# Shaping an antibody Fv against a PqqD family protein

The target was a PqqD family protein: MSEEHTADTGAKSRYEEIRALKPLRQGTFLGEEGEKFYVAKSEEEVYELSPLAYYIWLLCDGEHTVEDVANTISSEVNMPLEDIVEPLVEVLESLHGAQLVVY

The starting Fv, with VH and VL each numbered sequentially, was: VH: QVQLVQSGAEVKKPGASVKVSCKASGYTFTSLALNWVRQATGQGLEWMGWILPSKDKKGYAQKFQGRVTMTRNTSISTAYMELSSLRSEDTAVYYCARLHLDDGGNAMEYWGQGTTVTVSS VL: QSVLTQPPSVSAAPGQKVTISCSGSSSNTGFGIFSWYQQLPGTAPKLLIYDNKKRPSGIPDRFSGSKSGTSATLGITGLQTGDEADYYCGTQLGIGGFGWVFGGGTKLTVL

None of these binders was made or tested, and all structures and binding effects are predictions.

## VH CDR3 and VL CDR1

The first step, VH L101F+G104N with VL F31V, left predicted binding about the same. VH F101 kept the backbone hydrogen bond to target T28 but packed against target A40 and S42 instead of T28. VH N104 reached target Q26 and bonded to the backbone of target G27, while VL V31 settled against target Y55, L58 and L59. VH H100 lost its backbone bond to target T28. Gains and losses may have cancelled, and the starting design remained the parent, the best design so far.

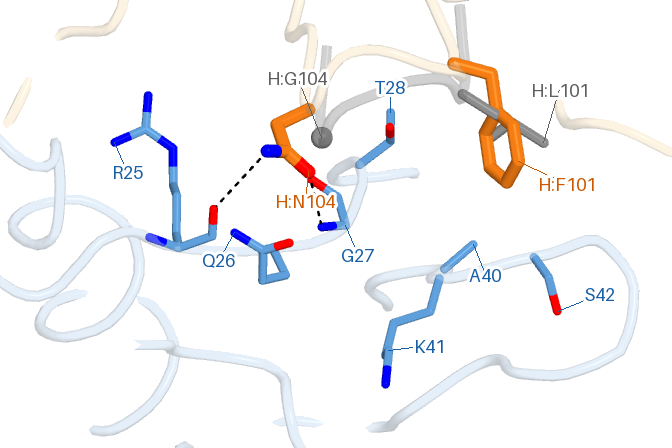
VH L101F+G104N near target Q26, G27, T28, A40 and S42, with old side chains gray, new ones orange and target residues blue. Each close-up shows one of several predicted models, with close polar atoms joined by dashes; the description keeps to bonds found in a majority of the models.

VH G105S roughly matched the parent in the predictions. Like glycine, serine only grazed the target around G27 and T28. VH K58 gained a backbone hydrogen bond to target E33, but VH H100 and L101 lost theirs to target T28. The substitution was not kept.

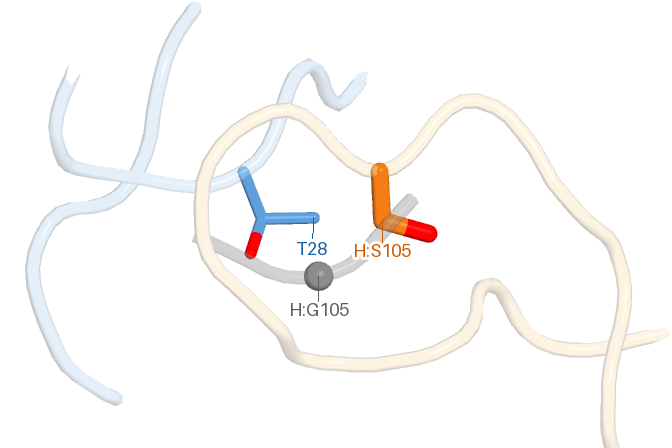
VH G105S beside target T28.

In predicted binding, VL G30R made the Fv far superior to the parent. The glycine had no stable contact, whereas the long, positively charged arginine formed a salt bridge with target E76. The pose shifted: VL F31 gained a backbone hydrogen bond to target R25 and packing against target D61, and VL I33 met target L24. VH A33 and W50 gave up some contacts along target L30 to E32. Both the charge pair and the closer fit of VL CDR1 probably contributed. This variant became the parent.

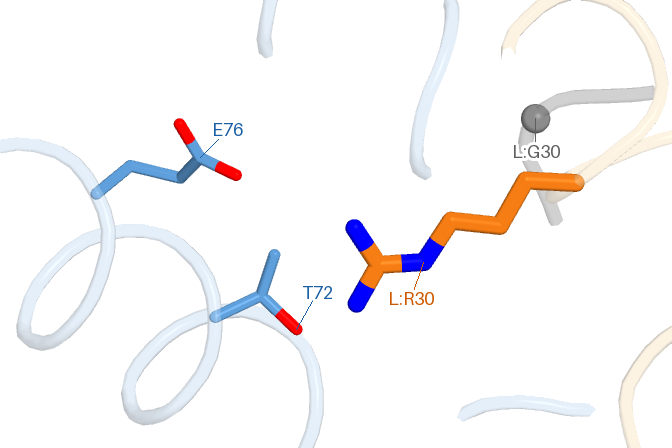
VL G30R near target T72 and E76, with the old binder laid onto the new pose.

Adding VH H100L brought essentially no change in computed binding. Neither residue held a stable target contact in this pose, which may explain the tolerance. VL F98 picked up contacts with target L30 and G31 without evident benefit, and histidine stayed.

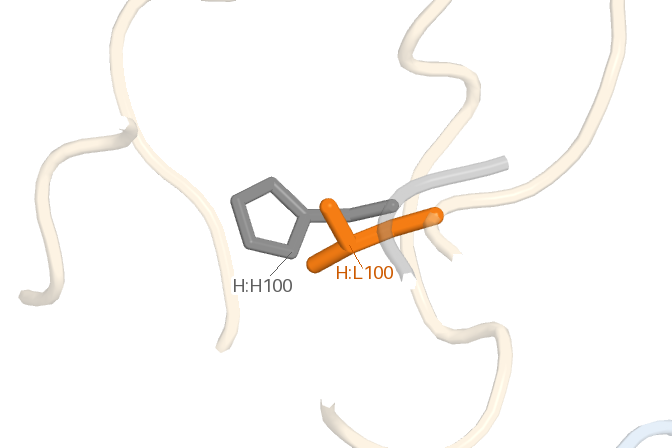
VH H100L, with no target residue close enough to draw.

## The VL loops around target L24, R25, F29 and D61

VL I33P underperformed the parent by a large predicted margin. Isoleucine had lain against target L24, R25 and D61, but proline reached only R25. The pose shifted, VL F31 lost its bond to target R25 and its packing against target L59, and VH G104 lost its backbone bond to target G27. Proline's short, rigid ring probably suited neither the surface nor the loop's shape. Isoleucine was retained.

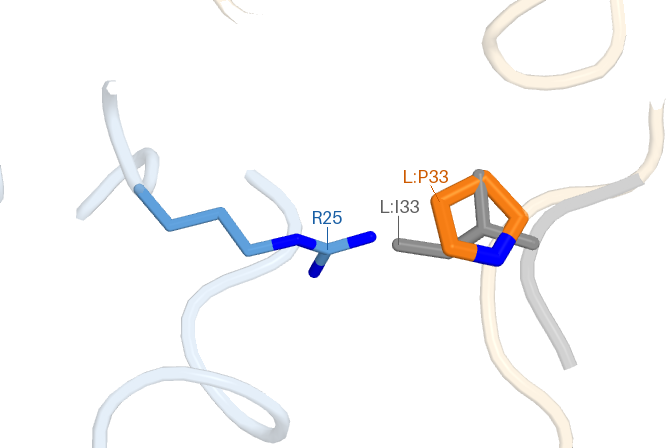
VL I33P beside target R25, with the old binder laid onto the new pose.

For modelled binding, VL F98I left the Fv far inferior to the parent. Phenylalanine had rested against target F29, while isoleucine made no lasting contact. Hydrophobicity alone seemed insufficient without the ring's reach and flat face, and the parent stood.

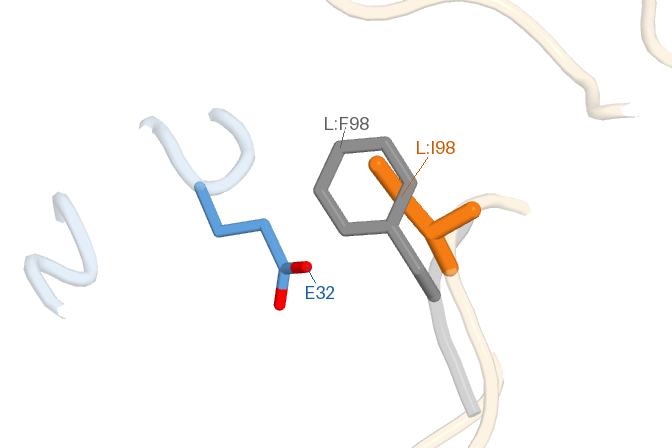
VL F98I near target E32, with the old binder laid onto the new pose.

When the binder took on VL G32R, the result was a large predicted loss of binding. Glycine had only brushed target R25 and D61. The variant could not be placed reliably, so its contacts were unknown. A bulky side chain may have crowded the loop, and glycine stayed.

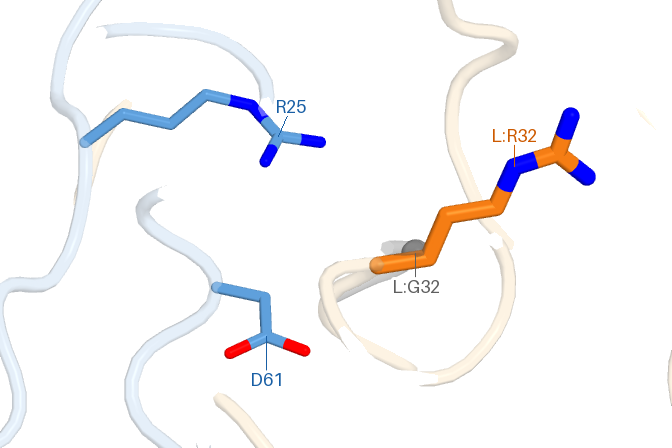
VL G32R near target R25 and D61, with the variant laid onto the parent's pose.

VL F31I fell far short of the parent in the predictions. Phenylalanine had covered target L59, D61 and H64 while its backbone bonded to target R25. Isoleucine gave no dependable pose and was dropped. Valine, also branched near the backbone, had been tolerated here in the first step, but alongside other substitutions and before VL G30R. The ring may therefore have mattered chiefly in the shifted pose.

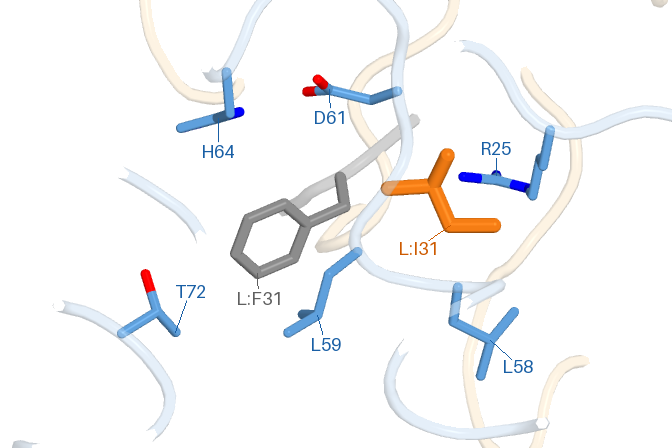
VL F31I near target R25, L59, D61 and H64, with the variant laid onto the parent's pose.

In expected binding, VL D51I made the Fv inferior to the parent. Both residues packed against target L24, and the variant even added a hydrogen bond from VL N52 to target E63. The contacts did not explain the decline, and aspartate was kept.

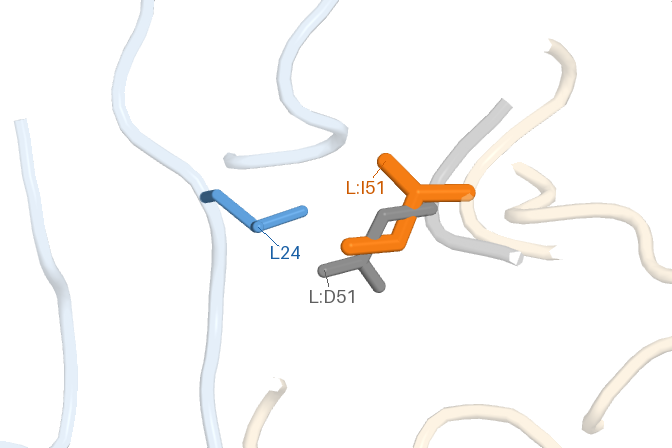
VL D51I beside target L24.

## The VH loops and target E43

Introducing VH S54K+K55R+D103S improved predicted binding. VH K54 kept serine's contacts with target E43 and added a salt bridge to target E44. VH R55 kept lysine's backbone bond to target E43, also bonded to that residue's backbone, and lay against target V46. VH S103, like the aspartate, only skimmed target Q26. Elsewhere, VL Q92 gained a bond to the backbone of target G27. Long, positive side chains plausibly suited the acidic loop, although no substitution was tried alone. All three were carried forward.

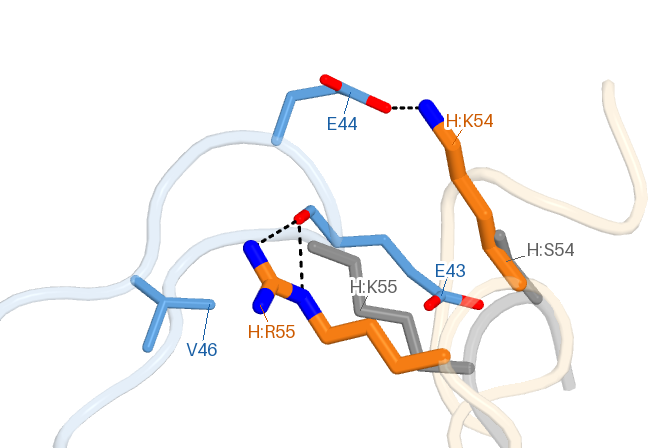
VH S54K+K55R beside target E43, E44 and V46.

VH T30G underperformed this parent in computed binding. Both residues made only glancing contact with target E43, so the contacts offered no clear cause. Glycine may have made the loop too flexible, and threonine stayed.

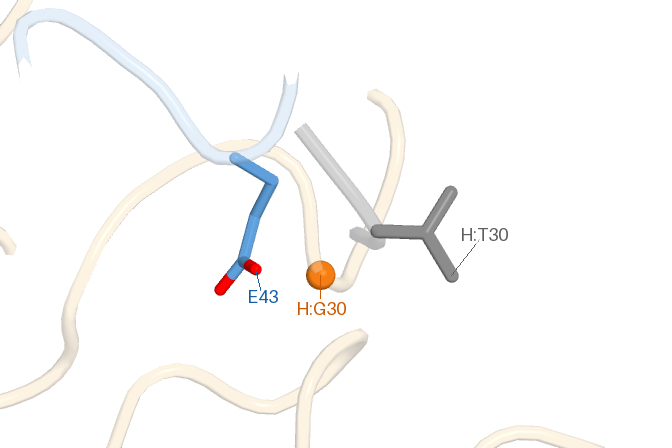
VH T30G near target E43.

## VL CDR2

In modelled affinity, VL N52R was far inferior to the parent. Asparagine had bonded to the backbone of target D61. Arginine instead bonded to the backbone of target G62, packed there, and formed a salt bridge with target E63, while VL Q92 lost its bond to the backbone of target F29. The new charge pair apparently could not repay the disturbed hydrogen bonds, and the substitution was dropped.

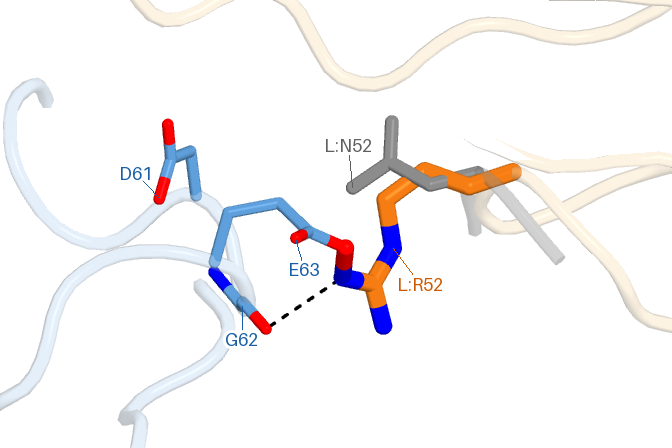
VL N52R beside target D61, G62 and E63.

Giving the binder VL D51L caused a large loss of predicted binding. Leucine still touched target L24, but VL N52 lost its bond to the backbone of target D61. Since both hydrophobic replacements fared poorly, the small, charged aspartate may have helped to organize this loop. The parent was unchanged.

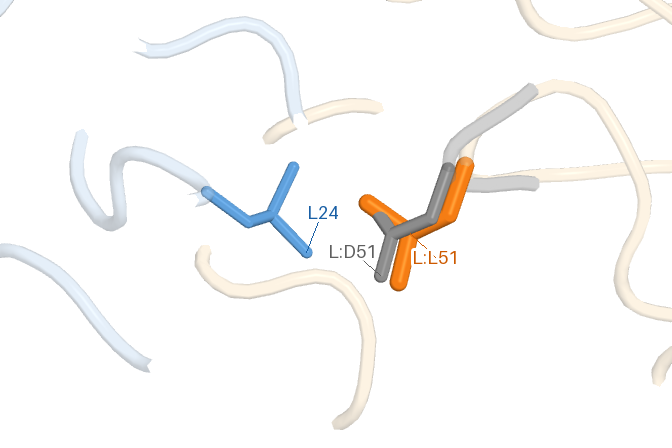
VL D51L beside target L24.

## VH CDR2, the CDR3 loops and VL CDR1

VH R55K+S103D with VL G32A underperformed the parent in the predictions. VH K55 kept the hydrogen bonds to target E43 but lost the packing against target V46. VH D103 and VL A32 remained at the fringe of contact. Elsewhere, VH N106 traded the backbone of target R25 for target T28, and VL Q92 lost its bond to target G27. The two reversions could not be separated from the added alanine, and none was kept.

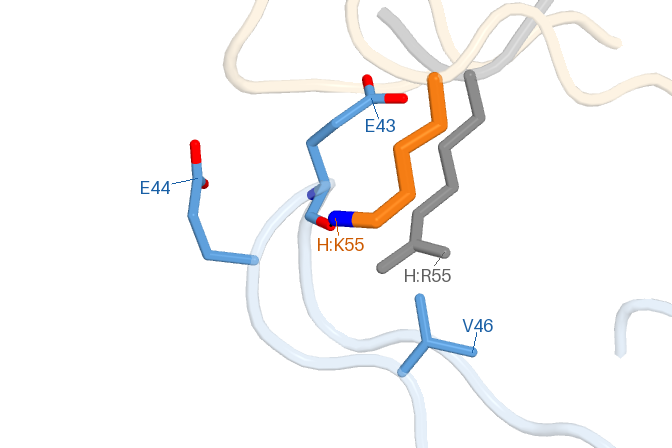
VH R55K near target E43, E44 and V46.

For computed binding, VL Q92Y made the Fv far inferior to the parent. Glutamine had bonded to the backbone of target G27 and F29. Tyrosine instead leaned on target F29 and bonded to target E32, in a different pose. A slender amide, able to donate and accept hydrogen bonds, probably fitted this exposed backbone better, and glutamine stayed.

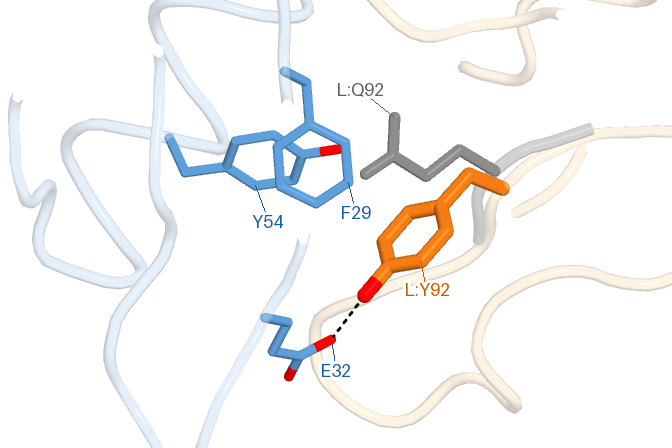
VL Q92Y near target F29, E32 and Y54, with the old binder laid onto the new pose.

With VH L99N, the result was an improvement in predicted binding. Leucine had scarcely reached target T28, whereas asparagine formed a hydrogen bond to it. VH W50 also packed against that threonine, the backbone of VH G104 switched from target G27 to T28, and VH S103 took up a backbone bond with target G27. A polar partner seemed to suit the threonine and its surroundings, and this variant became the parent.

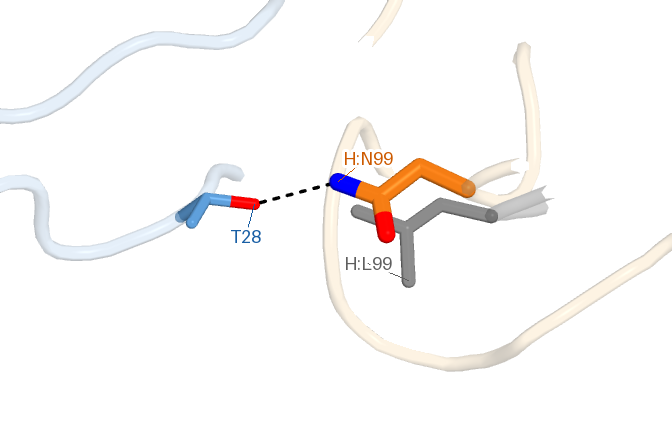
VH L99N beside target T28.

VL I33L trailed the parent by a wide predicted margin and was not kept. Leucine touched the same target residues, L24, R25 and D61. However, VH W50 and N99 lost their contacts with target T28, and the backbone bonds of VH CDR3 rearranged. As with proline, the change was felt across the interface, suggesting that isoleucine's exact shape helped to seat the Fv.

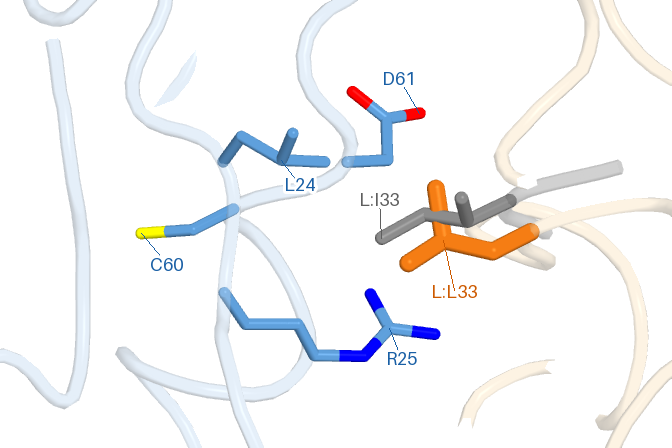
VL I33L near target L24, R25, C60 and D61.

## The whole interface

The best design carried VH S54K+K55R+L99N+D103S and VL G30R. It was predicted to bind far better than the start, with a confidently modelled interface.

Its sequence was: VH: QVQLVQSGAEVKKPGASVKVSCKASGYTFTSLALNWVRQATGQGLEWMGWILPKRDKKGYAQKFQGRVTMTRNTSISTAYMELSSLRSEDTAVYYCARNHLDSGGNAMEYWGQGTTVTVSS VL: QSVLTQPPSVSAAPGQKVTISCSGSSSNTRFGIFSWYQQLPGTAPKLLIYDNKKRPSGIPDRFSGSKSGTSATLGITGLQTGDEADYYCGTQLGIGGFGWVFGGGTKLTVL

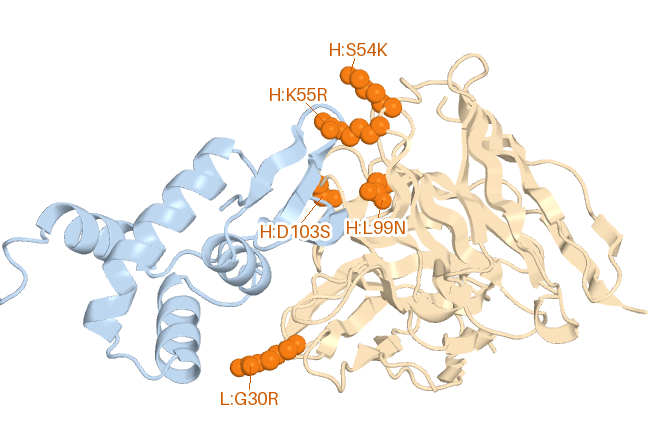
The final complex, with the target pale blue, the binder pale orange and side chains that differ from the start as orange spheres.

The predictions favored positive side chains at particular acidic sites: VL R30 at target E76 and, as part of a combined change, VH K54 and R55 at target E43 and E44. They favored amides at VH N99 for target T28, at VL Q92 for the backbone of target G27 and F29, and at VL N52 for the backbone of target D61. For packing, they preferred aromatic rings at VL F31 and F98, facing target L59 and F29 respectively, and isoleucine at VL 33 against target L24 and R25.

They also favored keeping VL G32, VL D51 and VH T30, despite their modest contacts. The changes to avoid were hydrophobic replacements for VL D51, reshaping of well-seated nonpolar side chains, and arginine at VL 32 or 52, even where it offered another salt bridge.